Side-chain changes in a minibinder against a Lactiplantibacillus phosphopantetheinyl transferase

A tryptophan on an early β-strand stood out in the site chosen on the target, a 4'-phosphopantetheinyl transferase family protein from Lactiplantibacillus. The starting design was a 72-residue minibinder. Every structure and binding outcome described here was predicted by computation, and none was measured.

Target sequence: MTVKVRWQRVAAQSPRQLKRVQHQTGCQLLTTLAQTEVAYHRLGQPYLPRYPQLGVSVSHSATLVVVVLADQAVGVDVEHQRSVDWTRYRRAFTAVEWAYLVQQADDQRADLAWRLWTAKEAVLKLQGRGLTRSPRRVQVTLPELTWAVDGQRRYQLSRLELPGHYVGTLAREV

Starting binder sequence: MNVLELFAWLREVFNDPKHDYPVAIMYEDDEPTVYLLDSKTGEFKPNRELIRKLLKKKGISEEEFYRRLRSA

Predicted starting complex, target first:
């Protein structure tokens, strides 16, 4: 797999304006990165009509916007690491994943939960499923988080080097 | 060079019969940094020594390689 990655920080005066700026910036970065027409599926997923074999994905969280262009189908998810009560999201994790999470020290557990979350979301984005498929169905291998499976489909996972307190996962089907 | 030509070239440069290295080109202020996937950790890492070795095997200088990435 060969992938181009570009990210940009954004600023806005309100949460509503921030969402618009995130979206607009993602579209601009993707158009610049791809240098070809970008189209969108009904559920909002970008694709390249002229190069259907190439993959594109966009993700944003807080003040960071990340765009990805690859030589195959790809999914990306980024999240600003923030305080979350992960027990409220328990059903997003398999029993094995949850058991491993609760065994970690507090700071390591929070980081691992974000890494698991972004891995699952990256796979769901790659599948074009978004919110229509439970993150629990995407099983992430532990302790390395280098693979994910969903039924018979297998995915390679990669971590992106991102600034500040951001976690980012890239997924490709293998 | 278009995106298909860039990807085809990068696949050719990093083609290694023993290992498949996923490659990420990360741009910051239009300056590219090349990352190779460490399959043990799942991290893209700037492995400059390995990149230099692979370029030398293909007869490509580092200077020529990065010049081409900047212009791509």
């Amino acid at each position: 797999m060969t992938v181009k990655v570009r990210w940009q920080r954004v600023a806005a005066q309100s949460p509503r304006q921030l969402k618009r700026v995130q979206h607009q910036t993602g579209c601009q970065l993707l158009t610049t990165l791809a240098q070809t027409e970008v189209a969108y599926h009904r559920l909002g997923q970008p694709y390249l009509p002229r190069y259907p074999q190439l993959g594109v994905s966009v993700s944003h969280s807080a003040t960071l916007v990340v765009v990805v262009l690859a030589d195959q189908a790809v999914g990306v998810d980024v999240e600003h690491q923030r305080s979350v009560d992960w027990t409220r999201y328990r059903r997003a994790f398999t029993a094995v994943e949850w058991a491993y999470l609760v065994q970690q020290a507090d700071d390591q557990r929070a980081d691992l939960a974000w890494r698991l979350w972004t891995a699952k979301e990256a796979v769901l984005k790659l599948q074009g499923r978004g919110l229509t498929r439970s993150p629990r169905r995407v099983q992430v291998t532990l302790p390395e988080l280098t693979w994910a499976v969903d039924g018979q489909r297998r995915y390679q996972l990669s971590r992106l080097e991102l600034p500040g307190h951001y976690v980012g996962t890239l997924a490709r089907e293998v | 060079m278009n995106v298909l030509e860039l990807f085809a070239w990068l696949r050719e440069v990093f083609n290694d019969p023993k290992h498949d290295y996923p490659v990420a080109i990360m741009y910051e202020d239009d300056e590219p940094t090349v990352y190779l996937l460490d399959s043990k950790t799942g991290e893209f890492k700037p492995n400059r020594e390995l990149i230099r070795k692979l370029l030398k095997k293909k007869g490509i200088s580092e200077e020529e390689f990065y010049r081409r990435l900047r212009s791509a």

The binder's first strand paired, through V23, I25 and Y27, with the backbone of target M1, V3 and V5, while binder E28 rested against the tryptophan, W7. The binder's first helix covered target Y51, L54 and L69, and its second and third strands met target S158, R159 and E161. Each mutant carried one change and was compared with the incumbent, the best design so far.

The first change, E43→D, shortened a third-strand glutamate that lay against target R159 and formed a salt bridge with it. The mutant was predicted to bind more weakly. Aspartate kept both interactions, but binder F44 lost its backbone hydrogen bond to R159. Holding the bridge with a shorter side chain may have strained the strand pairing.

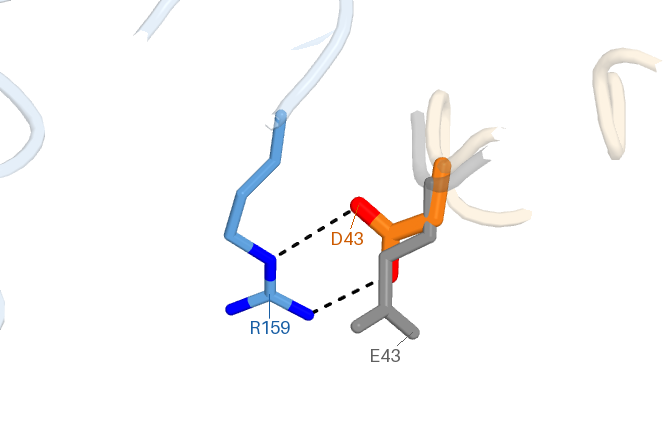
E43→D beside target R159, with the old side chain gray, the new one orange and target residues blue. These views use one predicted model apiece and draw its polar contacts as dashes; the text follows the consensus of the predictions, so the two can differ.

A24, in the binder's first strand, only grazed target V3. A24→W was predicted to diminish binding sharply. No reliable bound arrangement emerged, perhaps because the indole could not fit between the paired strand and the target.

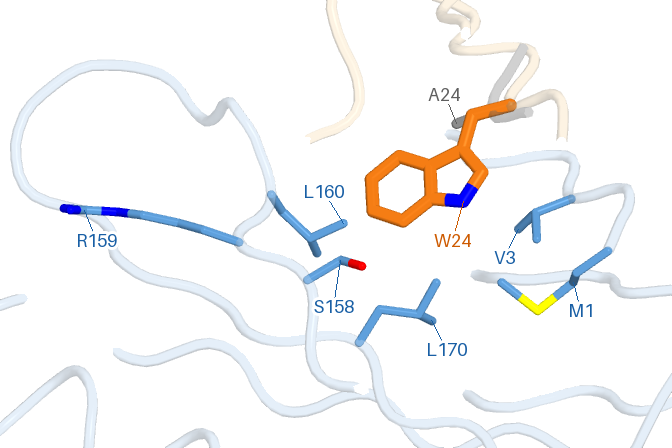
A24→W with target M1, V3, S158, R159, L160 and L170.

Y27→F removed the hydroxyl from a first-strand residue that packed against target K4 and R6 and hydrogen-bonded to V5 through its backbone. Weaker binding was predicted. All these contacts survived, so they did not explain the result, although a wholly nonpolar side chain may suit the basic surroundings poorly.

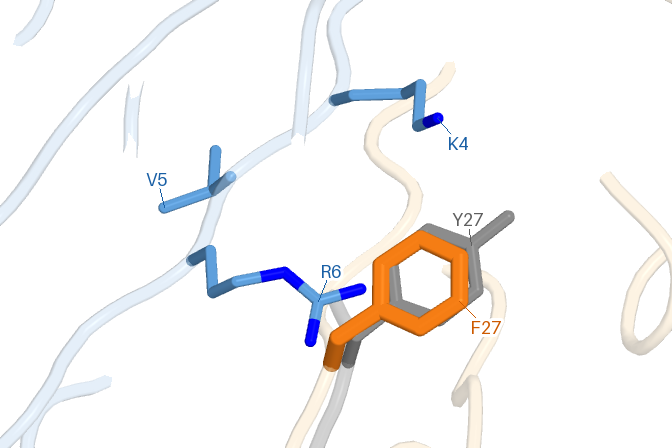
Y27→F with target K4, V5 and R6.

Binder V23 made backbone hydrogen bonds to target M1 and V3. With V23→Y, the design was predicted to bind far more weakly, and its placement became uncertain. A large ring in place of a compact, strand-favoring valine may have disturbed the pairing.

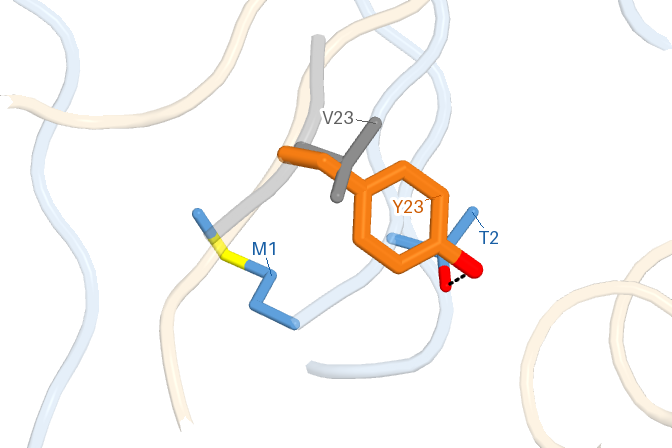
V23→Y near target M1 and T2.

F7→I altered the first-helix residue that nestled among target T2, K4, L54, L69, A70 and D71. The change was predicted to diminish binding greatly, and the complex could not be modelled with confidence. Isoleucine is hydrophobic, but probably lacked the reach and flat shape to fill this hollow.

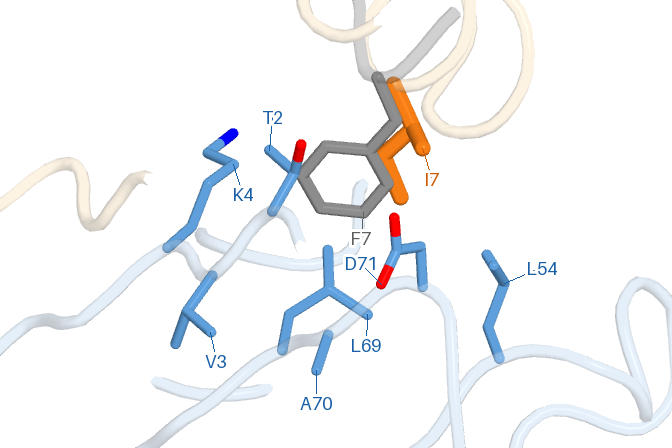
F7→I among target T2, V3, K4, L54, L69, A70 and D71.

Y27→D put a short acid in place of the binder ring lying on target K4 and R6. Predicted binding was about unchanged. The backbone bond to V5 remained, but the side-chain packing disappeared, as did the salt bridge from binder D30 to target R6. Binder I25 gained contact with K4, which, along with the favorable charge, may have compensated.

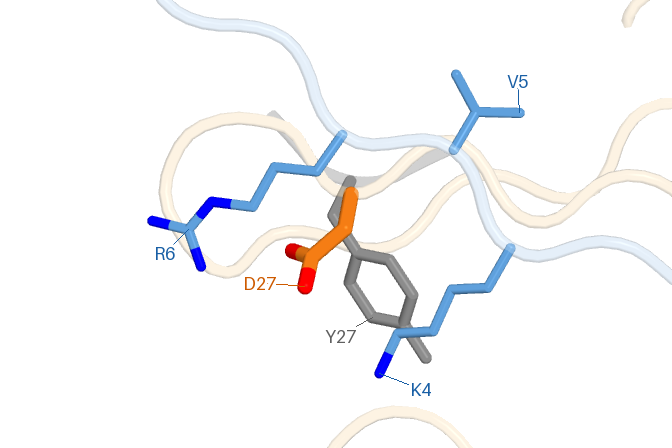
Y27→D with target K4, V5 and R6.

Y27→E replaced the same ring over target K4 and R6 with a longer acid. This mutant was predicted to bind about as tightly as the incumbent, which was retained. Glutamate formed a salt bridge with K4, lay against R6 and kept the V5 backbone bond, while binder I25 again reached K4. The series suggested that a polar tip mattered more here than a ring.

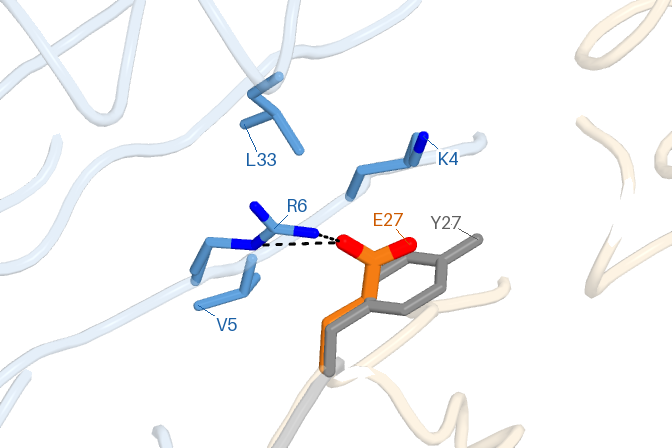
Y27→E with target K4, V5, R6 and L33.

In the binder's first helix, L4 rested on target Y51 and L54. L4→R was predicted to diminish binding. Arginine touched Y51 but not L54, and its charge was probably unwelcome on this largely nonpolar patch.

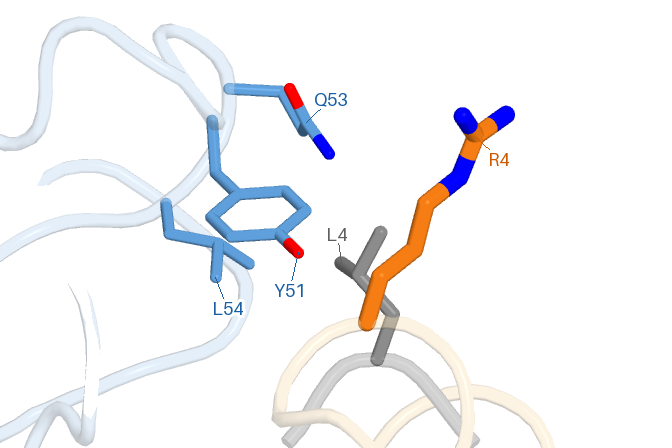
L4→R beside target Y51, Q53 and L54.

L4→Y exchanged that leucine, with its hold on target Y51 and L54, for an aromatic residue. Predicted binding scarcely moved, and leucine stayed. Tyrosine also touched only Y51, so losing L54 was unlikely to explain the arginine result alone. An uncharged ring seemed an adequate substitute.

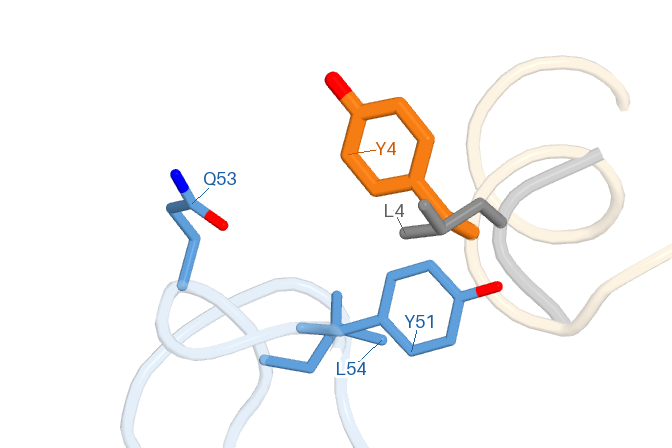
L4→Y beside target Y51, Q53 and L54.

A24→G removed the binder methyl group that brushed target V3. The mutant was predicted to bind much more weakly and had no dependable position on the target. So faint a contact hardly explained this, but glycine may have loosened the strand. Together with the tryptophan result, this pointed to a need for a small side chain that still restrains the backbone.

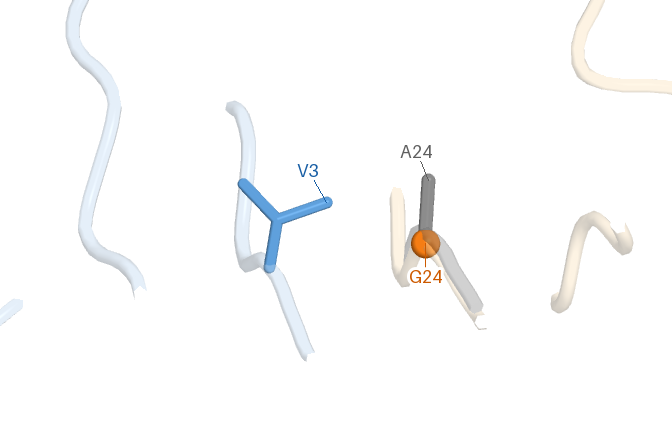
A24→G beside target V3.

F7→Q placed a polar amide where the binder's ring met target T2, K4, L54, L69, A70 and D71. A steep fall in binding was predicted, with no trustworthy model of the complex. Since isoleucine had fared similarly, the hollow appeared to need the ring's shape as well as its nonpolar surface.

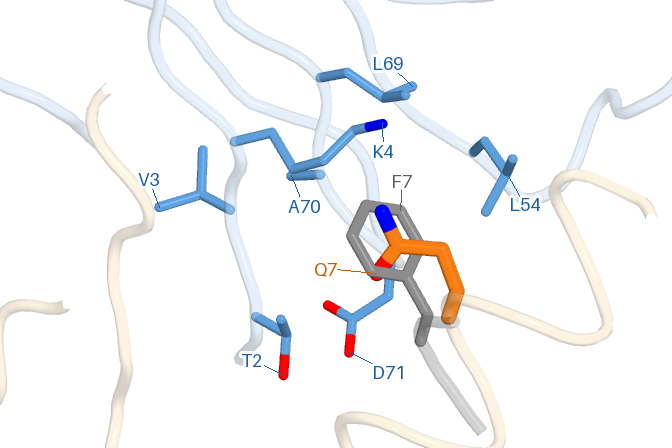
F7→Q among target T2, V3, K4, L54, L69, A70 and D71.

P22, early in the binder's first strand, made only glancing contact with target M1, Q156 and R172. P22→S was predicted to boost binding, and this mutant became the incumbent. Serine hydrogen-bonded to the backbone of M1, probably securing the end of the strand pairing in a way that proline, which has no donor, could not.

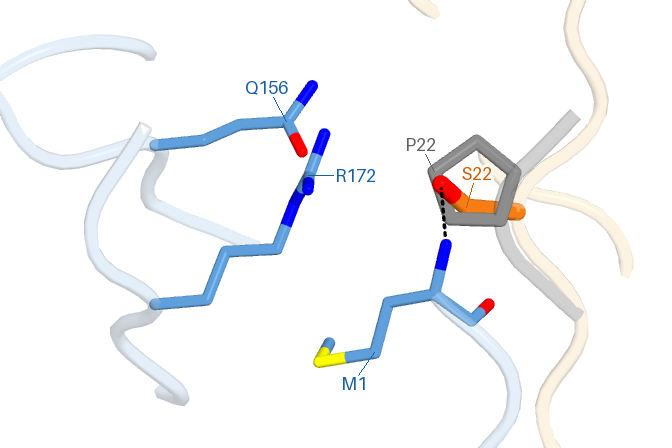
P22→S with target M1, Q156 and R172.

L37→V, made with S22 in place, shortened a second-strand leucine that leaned on target S158. The mutant was predicted to bind far more weakly than the incumbent. Valine hardly reached S158, and binder E43 and F44 lost their interactions with target R159. New contacts, from binder F7 to target V3, S22 to M1 and the G42 backbone to S158, did not compensate. Leucine may have braced the third strand in position.

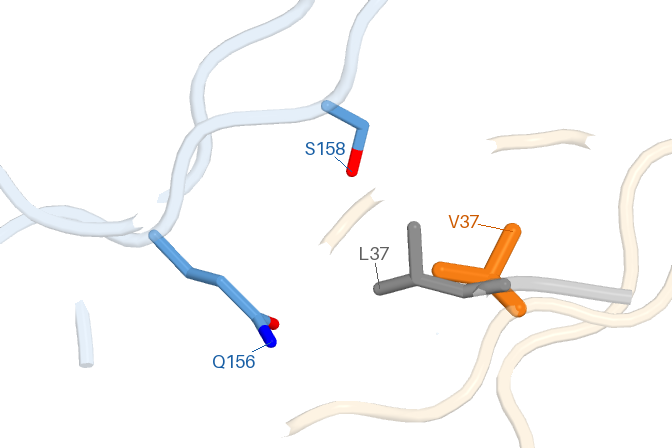
L37→V near target Q156 and S158.

D30→L replaced a binder loop residue that formed a salt bridge with target R6. It was predicted to diminish binding severely. Leucine found no stable partner and probably left a greasy group exposed. Because Y27→D had lost the same bridge at little cost, altered loop shape or lost negative charge may also have contributed.

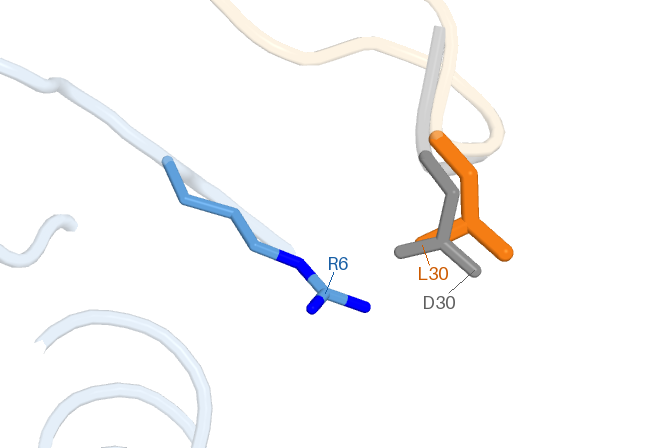
D30→L near target R6.

E43→S removed the binder glutamate's packing and salt bridge with target R159. The mutant was predicted to bind more tightly and took over as incumbent. Serine hydrogen-bonded to R159, and the backbone bond from binder F44 persisted. Set beside the aspartate result, this suggested that undisturbed strand pairing counted for more than charge.

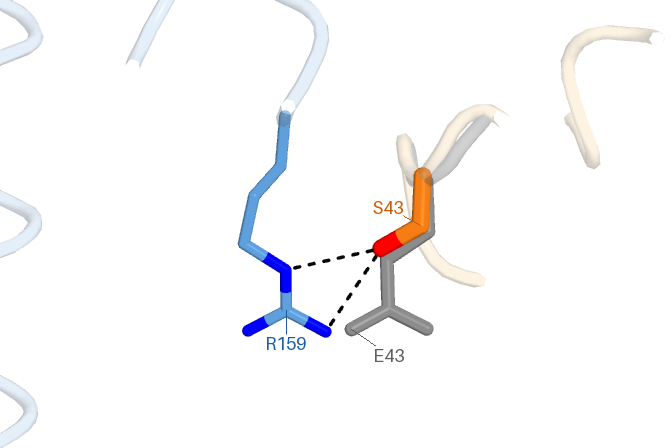
E43→S beside target R159.

The best design thus carried P22→S and E43→S, and was predicted to bind far more tightly than the starting design, with a confidently modelled interface.

Final binder sequence: MNVLELFAWLREVFNDPKHDYSVAIMYEDDEPTVYLLDSKTGSFKPNRELIRKLLKKKGISEEEFYRRLRSA

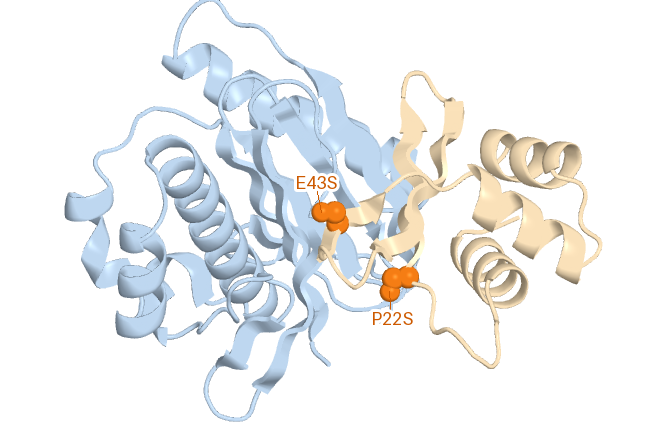
The whole final complex, with the target pale blue, the binder pale orange and the changed side chains as orange spheres.

Overall, the predictions favored a binder that paired its backbone with target M1, V3 and V5 on one side and R159 on the other, with serines at binder positions 22 and 43 adding hydrogen bonds. They favored phenylalanine at position 7 in the hollow by target L54 and L69, leucine or tyrosine at 4 against Y51, and leucine at 37 against S158. Near target K4 and R6, they preferred tyrosine or an acid at 27 and aspartate at 30. Valine at 23 and alanine at 24 were best left alone. The predictions disfavored bulky rings at 23 and 24, glycine at 24, smaller residues at 7 and 37, arginine at 4, purely nonpolar side chains at 27 and 30, and a salt bridge at 43 kept at the expense of backbone pairing.